# Reading a nanobody's interface with a fungal SCP domain

The target is an SCP domain-containing protein from the fungal family Kickxellaceae. The site is made mostly of loops, bordered by helix and strand residues, and mixes nonpolar side chains with polar and charged ones.

Target sequence: MLCLINALRSDQNLFPVVYHNKLIQLAQEHAEYQSTHQAVTHVDSAGQIGDRLTRLGFQWSVLAENVGAGAPNVTAMMNVWVKSPRHLANILHPDIKYLGAGVSKGYWVQDFAAPLKNEHNLLKEKIETCPSTSNPTIYT

Starting nanobody, 116 residues: QLQLVESGGGLVQAGGSLRLSCTASGSTIAMGWFRQGPGKEREFVAVIDWEADMTYYVDSVKGRFTISRDNAKNTLYLQMNSLKSEDTAVYYCAAKTAEEGFKIYWGKGTRVTVSS

Predicted starting complex, target first:
């Protein structure tokens, strides 16, 4: 999964993504929800994806999710998503940094996030231009 | 406008080593290296991302290349060991700032030629 995504991102001169344990857990839990309910959906009874990730202890500013079913392997699932402009836009999102992926009984989930609180400081004493703080955004 | 200046390119024999440097004119949250070989598209090489606490390499350079950063000098390094002819490329420094997370700033590139 990661190598295929980062090959696509490299071709578009984007920075790569990396796995994050909290997004892996998020994606796998939703893949199991989908397989239990036999439904391809962004809906989860545990709540909205953003709330589910926040409860896992990840503060996010951007979220995007791709879902699918019926692909026999990662390459096949990726081919379906790449051919869909909306799903490809999530894979190529310029702000995402983290990846999580999950599969359960042929139901696939691919989650991307950017952190809400990044490593840089808001420089109060140097505010000549206040950078736009993150506005939480979910892409589906 | 953030400016990126690469240095350290040159001619080196296969199996040799080279160190690239890139100095940024201001604060960054992530910096990386891309390269463009003869007749090829530009490809990702390595990144260090302070916002994500991440270091990542393309598979073809893992174990041979090391990316590092000196925050005090706003300088990115790429140590390239065990160089191969397929590493021949123009190497570009790339960076992101806190204020413009969508935009990648690019250097002019530094040429690396690996002879057999």
């Amino acid at each position: 999964m990661l190598c295929l995504i980062n090959a696509l991102r490299s071709d578009q001169n984007l920075f790569p993504v990396v796995y994050h344990n909290k997004l892996i857990q998020l994606a796998q839990e939703h893949a199991e929800y989908q397989s239990t309910h036999q439904a391809v959906t962004h809906v989860d009874s545990a709540g909205q994806i953003g709330d589910r990730l926040t409860r896992l202890g990840f503060q996010w500013s951007v979220l995007a999710e791709n879902v699918g079913a019926g692909a026999p392997n990662v390459t096949a699932m990726m081919n379906v998503w790449v051919k869909s402009p909306r799903h490809l836009a999530n894979i190529l999102h310029p702000d995402i940094k983290y990846l999580g992926a999950g599969v359960s009984k042929g139901y696939w989930v691919q989650d991307f996030a950017a952190p809400l609180k990044n490593e840089h400081n808001l420089l109060k004493e140097k505010i000549e231009t206040c950078p736009s703080t993150s506005n939480p955004t979910i892409y589906t | 406008q953030l400016q990126l200046v690469e240095s350290g390119g040159g001619l080196v024999q296969a199996g040799g080593s080279l160190r690239l440097s890139c100095t940024a004119s201001g604060s960054t949250i992530a910096m990386g290296w891309f390269r463009q070989g003869p007749g090829k598209e530009r490809e990702f090489v390595a990144v260090i991302d302070w916002e994500a606490d991440m270091t990542y390499y393309v598979d073809s350079v893992k174990g041979r290349f090391t990316i590092s950063r000196d925050n005090a000098k706003n300088t990115l390094y790429l140590q390239m060991n065990s160089l191969k002819s397929e590493d021949t490329a123009v190497y570009y420094c790339a960076a992101k700032t806190a204020e413009e997370g969508f935009k990648i700033y690019w250097g002019k590139g530094t040429r690396v030629t690996v002879s057999s």

Nothing here has been measured; all structures and outcomes are computed predictions. Residues are numbered sequentially along each chain, without an antibody numbering scheme. Every mutation is in the binder, and each mutant is made from and compared with the best design so far.

## The nonpolar loop and its neighbours

Binder Y56 lies against target L2, N6, P16 and V18 and hydrogen-bonds to N6. Would Y56N be expected to raise or lower binding? Lower it, most likely, and by a lot. The mutant cannot be placed reliably on the target, perhaps because asparagine lacks the ring's broad packing surface. Y56 stays.

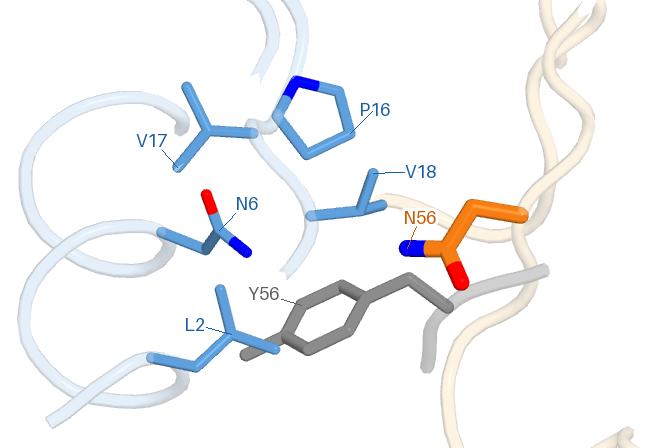
Y56N near target L2, N6, P16 and V18, with the old side chain gray, the new one orange and target residues blue. Throughout, dashed lines are the polar contacts of just the one model drawn; some don't hold up in repeat predictions, and the text doesn't count them.

Binder G101 grazes target P94 and D95, while I104 rests on target L14 and F15. Does G101P/I104M strengthen the binder's hold? Yes, predicted binding is far stronger, and both mutations are kept. In a shifted pose, P101 meets D95 and M104 meets F15, while binder F44 and F102 gain contact with target F15 and H93 respectively. A stiffer loop or a more adaptable side chain could be responsible.

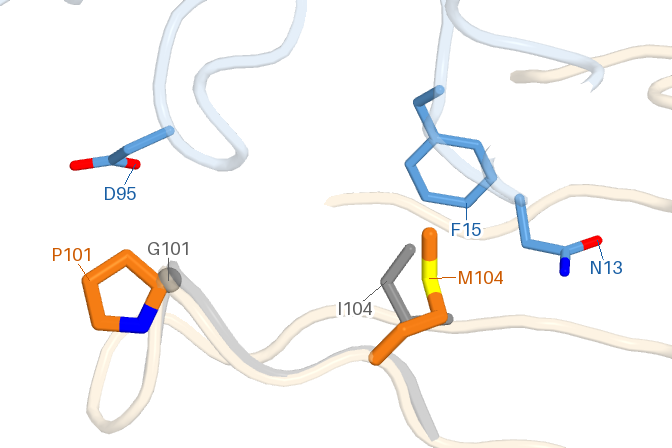
G101P/I104M near target N13, F15 and D95, with the old binder laid onto the new pose.

Binder F102 now leans on target H93, P94 and D95. Does F102G make the binder stickier? Yes, it is predicted to be stickier, and G102 is carried forward. Its backbone hydrogen-bonds to D95. Glycine's flexibility may allow a close approach that is worth more than the ring's packing.

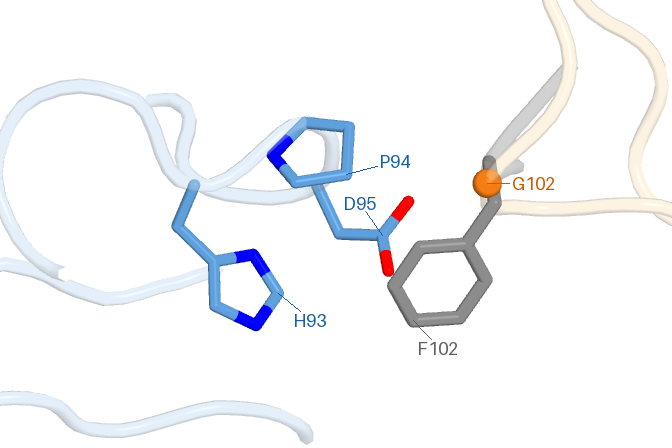
F102G beside target H93, P94 and D95.

## Around target K97 and the rim

Binder E51 forms a salt bridge with target K97, and M104 sits on target F15. What does E51R/M104F do to affinity? It sharply reduces predicted affinity. R51 makes a backbone hydrogen bond with target N118, and F104 touches target L14, F15 and P94. The pose shifts, and the losses include binder A52's backbone hydrogen bond to target Y98. Reversing a charge beside lysine is a plausible cause, though the bulkier F104 may contribute.

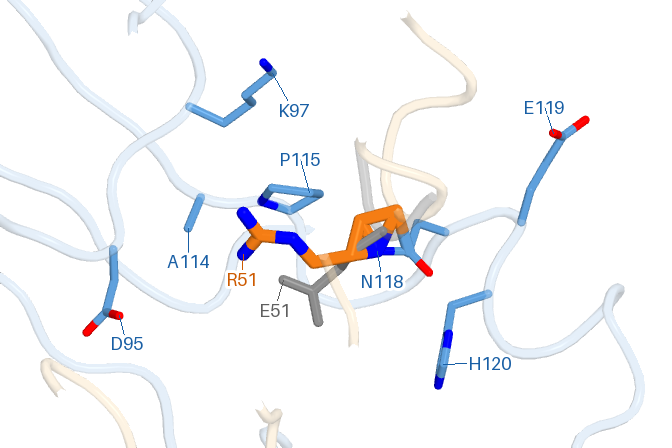
E51R near target K97 and N118, with the old binder laid onto the new pose.

Binder I29 and P101 only brush target K97 and D95 respectively. Should I29L/P101S raise or lower binding? Neither; predicted binding is about unchanged, and the pair is not kept. L29 has no lasting contact and S101 skims target D95 and K117, so there is probably little to gain or lose.

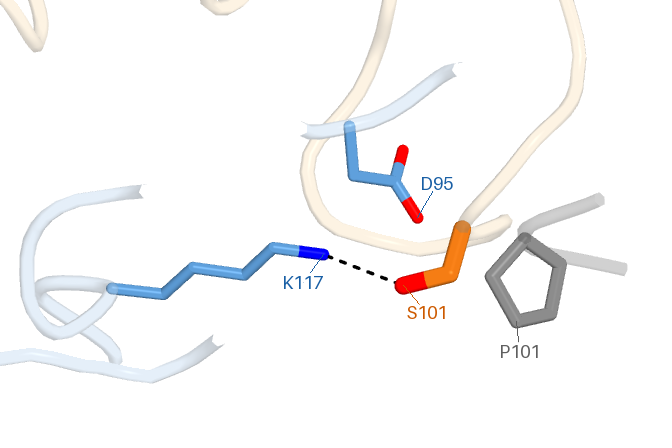
P101S beside target D95 and K117.

Binder D49 lies against target K97 in a salt bridge, whereas T55 has no regular partner. Does D49E/T55Y tighten the hold? No, modelled binding gets much weaker. E49 keeps the bridge and Y55 reaches target I138, but the pose moves, breaking binder E51's bridge and the hydrogen bonds from binder R42 to target N13 and binder A52 to target Y98. Either larger side chain might push the binder out of position.

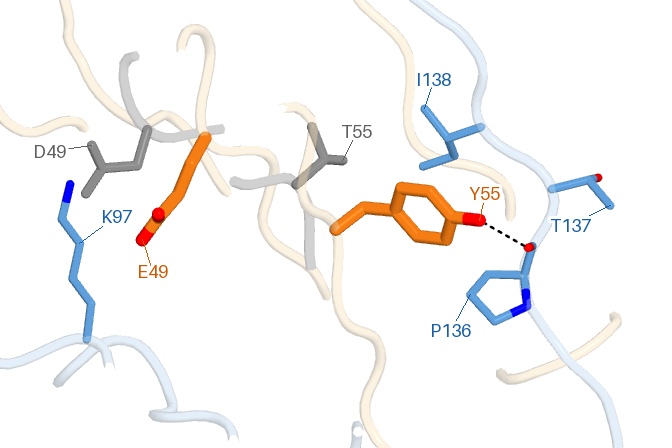
D49E/T55Y with target K97, P136, T137 and I138.

Neither W50 nor T55 of the binder touches the target consistently. Does W50H/T55S make it stickier? No, it is predicted to be less sticky. H50 still has no steady partner, S55 grazes target I127, and binder Y56 gains contact with I127. These contacts do not explain the loss.

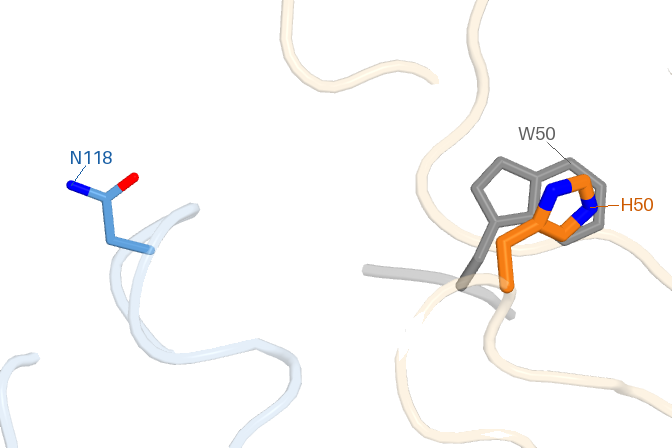
W50H near target N118.

Binder D53 just reaches target H120, and T55 has no firm contact. What does D53F/T55N do to affinity? It reduces computed affinity, even though F53 settles on H120, N55 on target T137 and binder Y56 on target T129. The added contacts offer no clear reason for the drop.

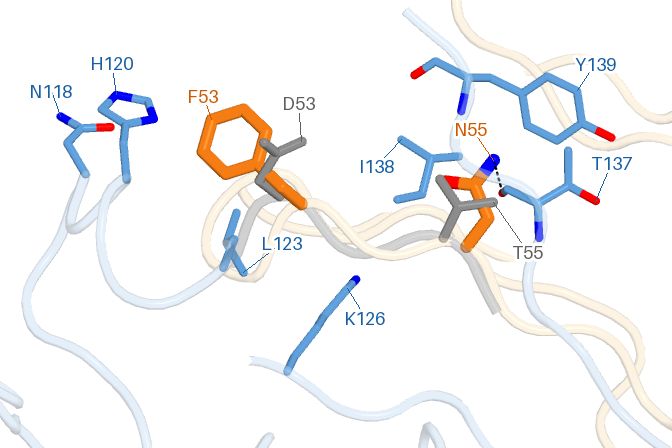
D53F/T55N near target H120, K126 and T137.

## Across the face, from target F15 to K97

Binder W50 has no stable target contact, and M104 rests on target F15. Would W50F/M104I be expected to raise or lower binding? Lower it, most likely. F50 finds no partner and I104 touches target L14 and F15, but the pose shifts. Binder F44 leaves F15, and binder A52 loses its hydrogen bond to target Y98. Unbranched methionine may fit better here, although losing the tryptophan could also matter.

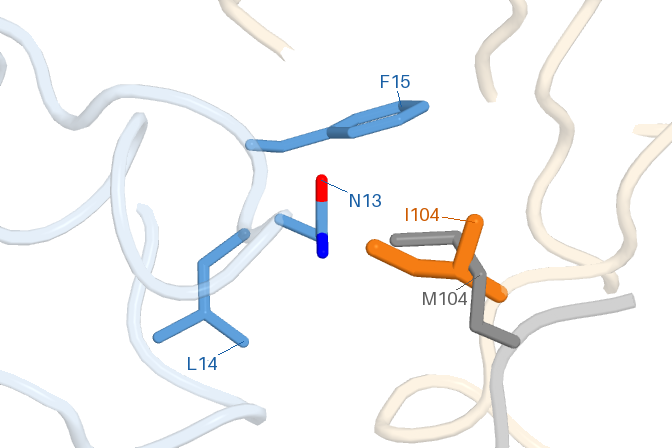
M104I beside target N13, L14 and F15.

Binder D49 pairs with target K97, and A95 lightly touches target F15. Does D49N/A95G strengthen the grip? No, predicted binding is far weaker. N49 hardly reaches K97, G95 has no steady contact, and binder E51's bridge disappears along with hydrogen bonds to target N13 and Y98. The missing charge is a likely cause, but glycine may also loosen the binder's backbone.

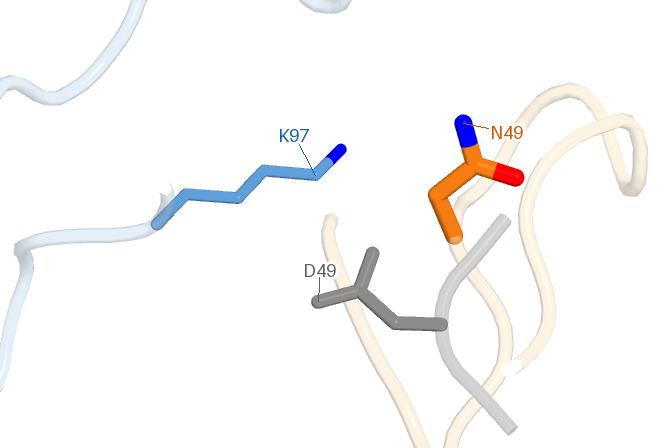
D49N beside target K97.

In the best design so far, Y56 hydrogen-bonds to target N6 and covers target P16 and V18. Does Y56R make the binder stickier? No, it is expected to be less sticky. R56 keeps only the P16 contact. Arginine is long, but apparently cannot replace a flat ring tipped with a hydroxyl.

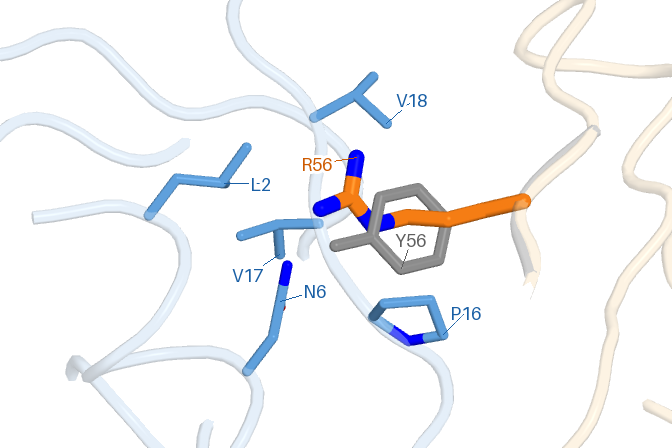
Y56R near target N6, P16 and V18, with the old binder laid onto the new pose.

Binder D49 and E51 both form salt bridges with target K97. What does D49E/E51I do to affinity? It greatly reduces modelled affinity. E49 holds its bridge and I51 meets target L123, while the pose shifts and binder A52 comes away from target Y98. Lengthening one acid and removing the other probably upsets the arrangement around K97.

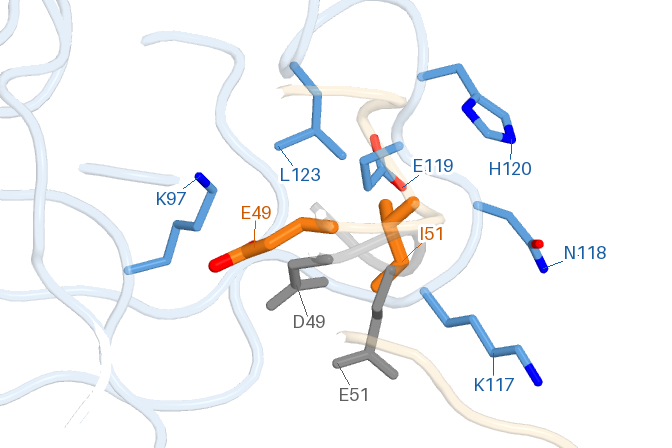
D49E/E51I near target K97 and L123.

Binder I29 skims target K97, and V47 lies on target F15 and P16. Should I29E/V47N raise or lower binding? Neither; it would likely leave binding unchanged, and it is not carried forward. N47 keeps valine's partners. E29 forms salt bridges with target K97 and K117 while binder E51 loses its own, so gain and loss may cancel.

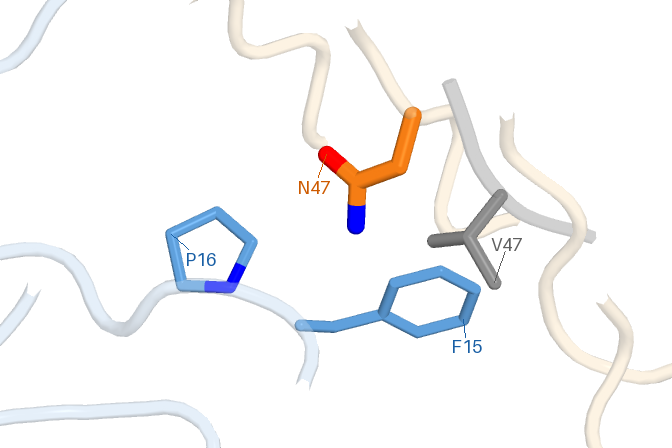
V47N beside target F15 and P16.

## The surface around target D95, K97 and Y98

Binder A52 touches target K97 and Y98, with a backbone hydrogen bond to Y98, and P101 brushes target D95. Does A52I/P101A strengthen the hold? Yes, predicted binding strengthens, making this the best design so far. I52 gives up the hydrogen bond but contacts target K97, Y98 and P115, while A101 still only brushes D95. The wider nonpolar contact may explain the gain, which comes despite binder E41 nearing the like-charged target D11. Neither mutation is tested alone.

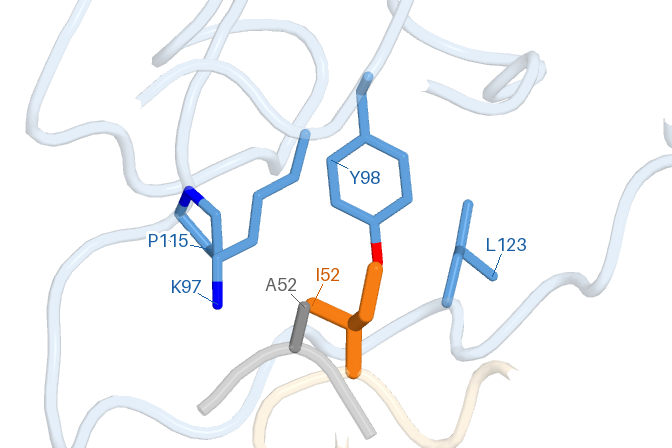
A52I among target K97, Y98 and P115.

Binder I52 now sits against target K97, Y98 and P115. Binder K96 lies on target F15, hydrogen-bonds to the backbone of P94 and forms a salt bridge with D95. Does I52F/K96M make the binder stickier? No, it is predicted to be far less sticky. F52 trades Y98 for target L123, M96 retains only F15, and binder E51's bridge breaks. An oversized ring and the loss of lysine's charged tip could both contribute.

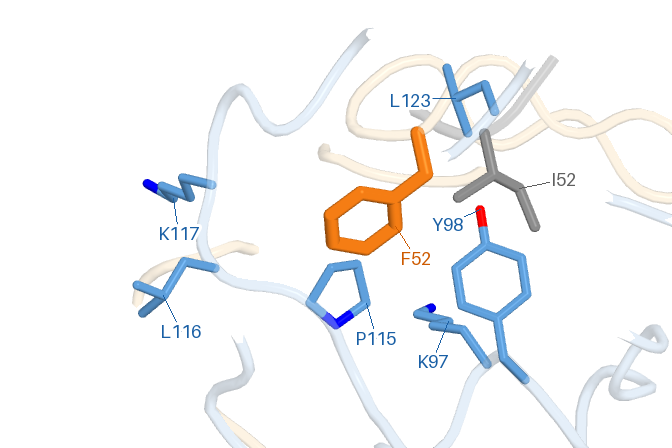
I52F among target K97, Y98, P115 and L123.

With binder K96 engaging target F15, P94 and D95, and A101 grazing D95, what does K96H/A101H do to affinity? It reduces predicted affinity. H96 contacts only F15, H101 remains marginal, and binder A30 loses F15. Histidine, shorter and mostly neutral, probably cannot supply lysine's polar contacts, though H101 may share the blame.

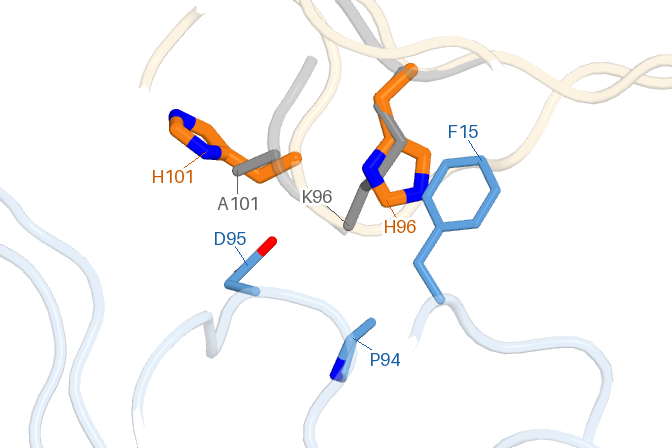
K96H/A101H near target F15, P94 and D95.

Binder D49 both rests against target K97 and pairs with its charge. Would D49W be expected to raise or lower binding? Lower it, most likely, and steeply. W49 touches target V18 and K97 without a salt bridge. The pose shifts, binder E51 loses its bridge, and binder I52 leaves target P115. This position seems to need a small acid.

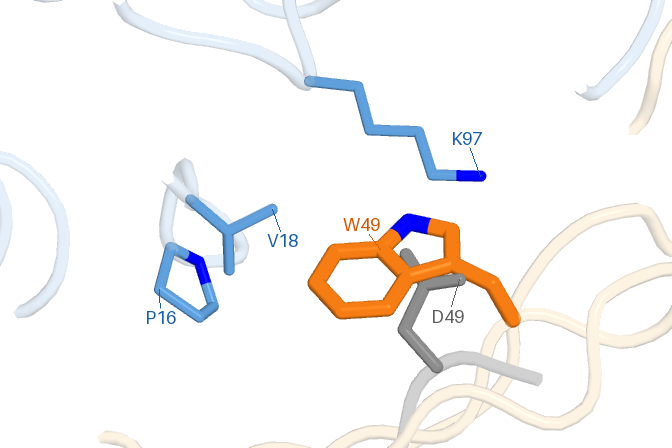
D49W near target P16, V18 and K97.

## The interface as a whole

The best design overall differs from the start by A52I/G101A/F102G/I104M and is predicted to bind far more strongly.

Its sequence: QLQLVESGGGLVQAGGSLRLSCTASGSTIAMGWFRQGPGKEREFVAVIDWEIDMTYYVDSVKGRFTISRDNAKNTLYLQMNSLKSEDTAVYYCAAKTAEEAGKMYWGKGTRVTVSS

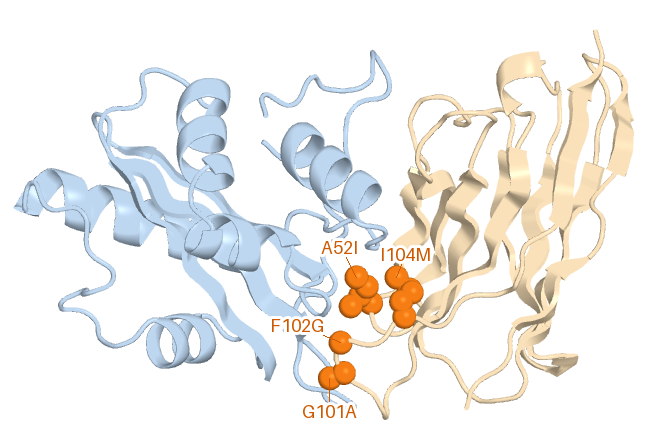
The final complex, with the target pale blue, the binder pale orange and side chains that differ from the start as orange spheres.

The predictions favor a nonpolar cover over target L14, F15, P16 and V18, supplied by binder residues including F34, F44, V47, M54 and M104. At binder position 56 they favor tyrosine, which adds to that cover and hydrogen-bonds to target N6.

Beside this patch they favor matched charges: binder D49 and E51 facing target K97, and binder K96 facing target D95. Glycine suits binder position 102, where the backbone bonds to D95. Mid-sized nonpolar side chains appear to suit positions 52 and 104, though that evidence comes from paired mutations.

The predictions argue against enlarging or neutralizing binder D49, removing E51's bridge without a replacement, or giving up Y56 or K96. More tentatively, they disfavor phenylalanine at 52 or 104 and replacing W50. Extra contacts at the rim bring no predicted benefit in these mutants, so the fit around target F15 and K97 comes first.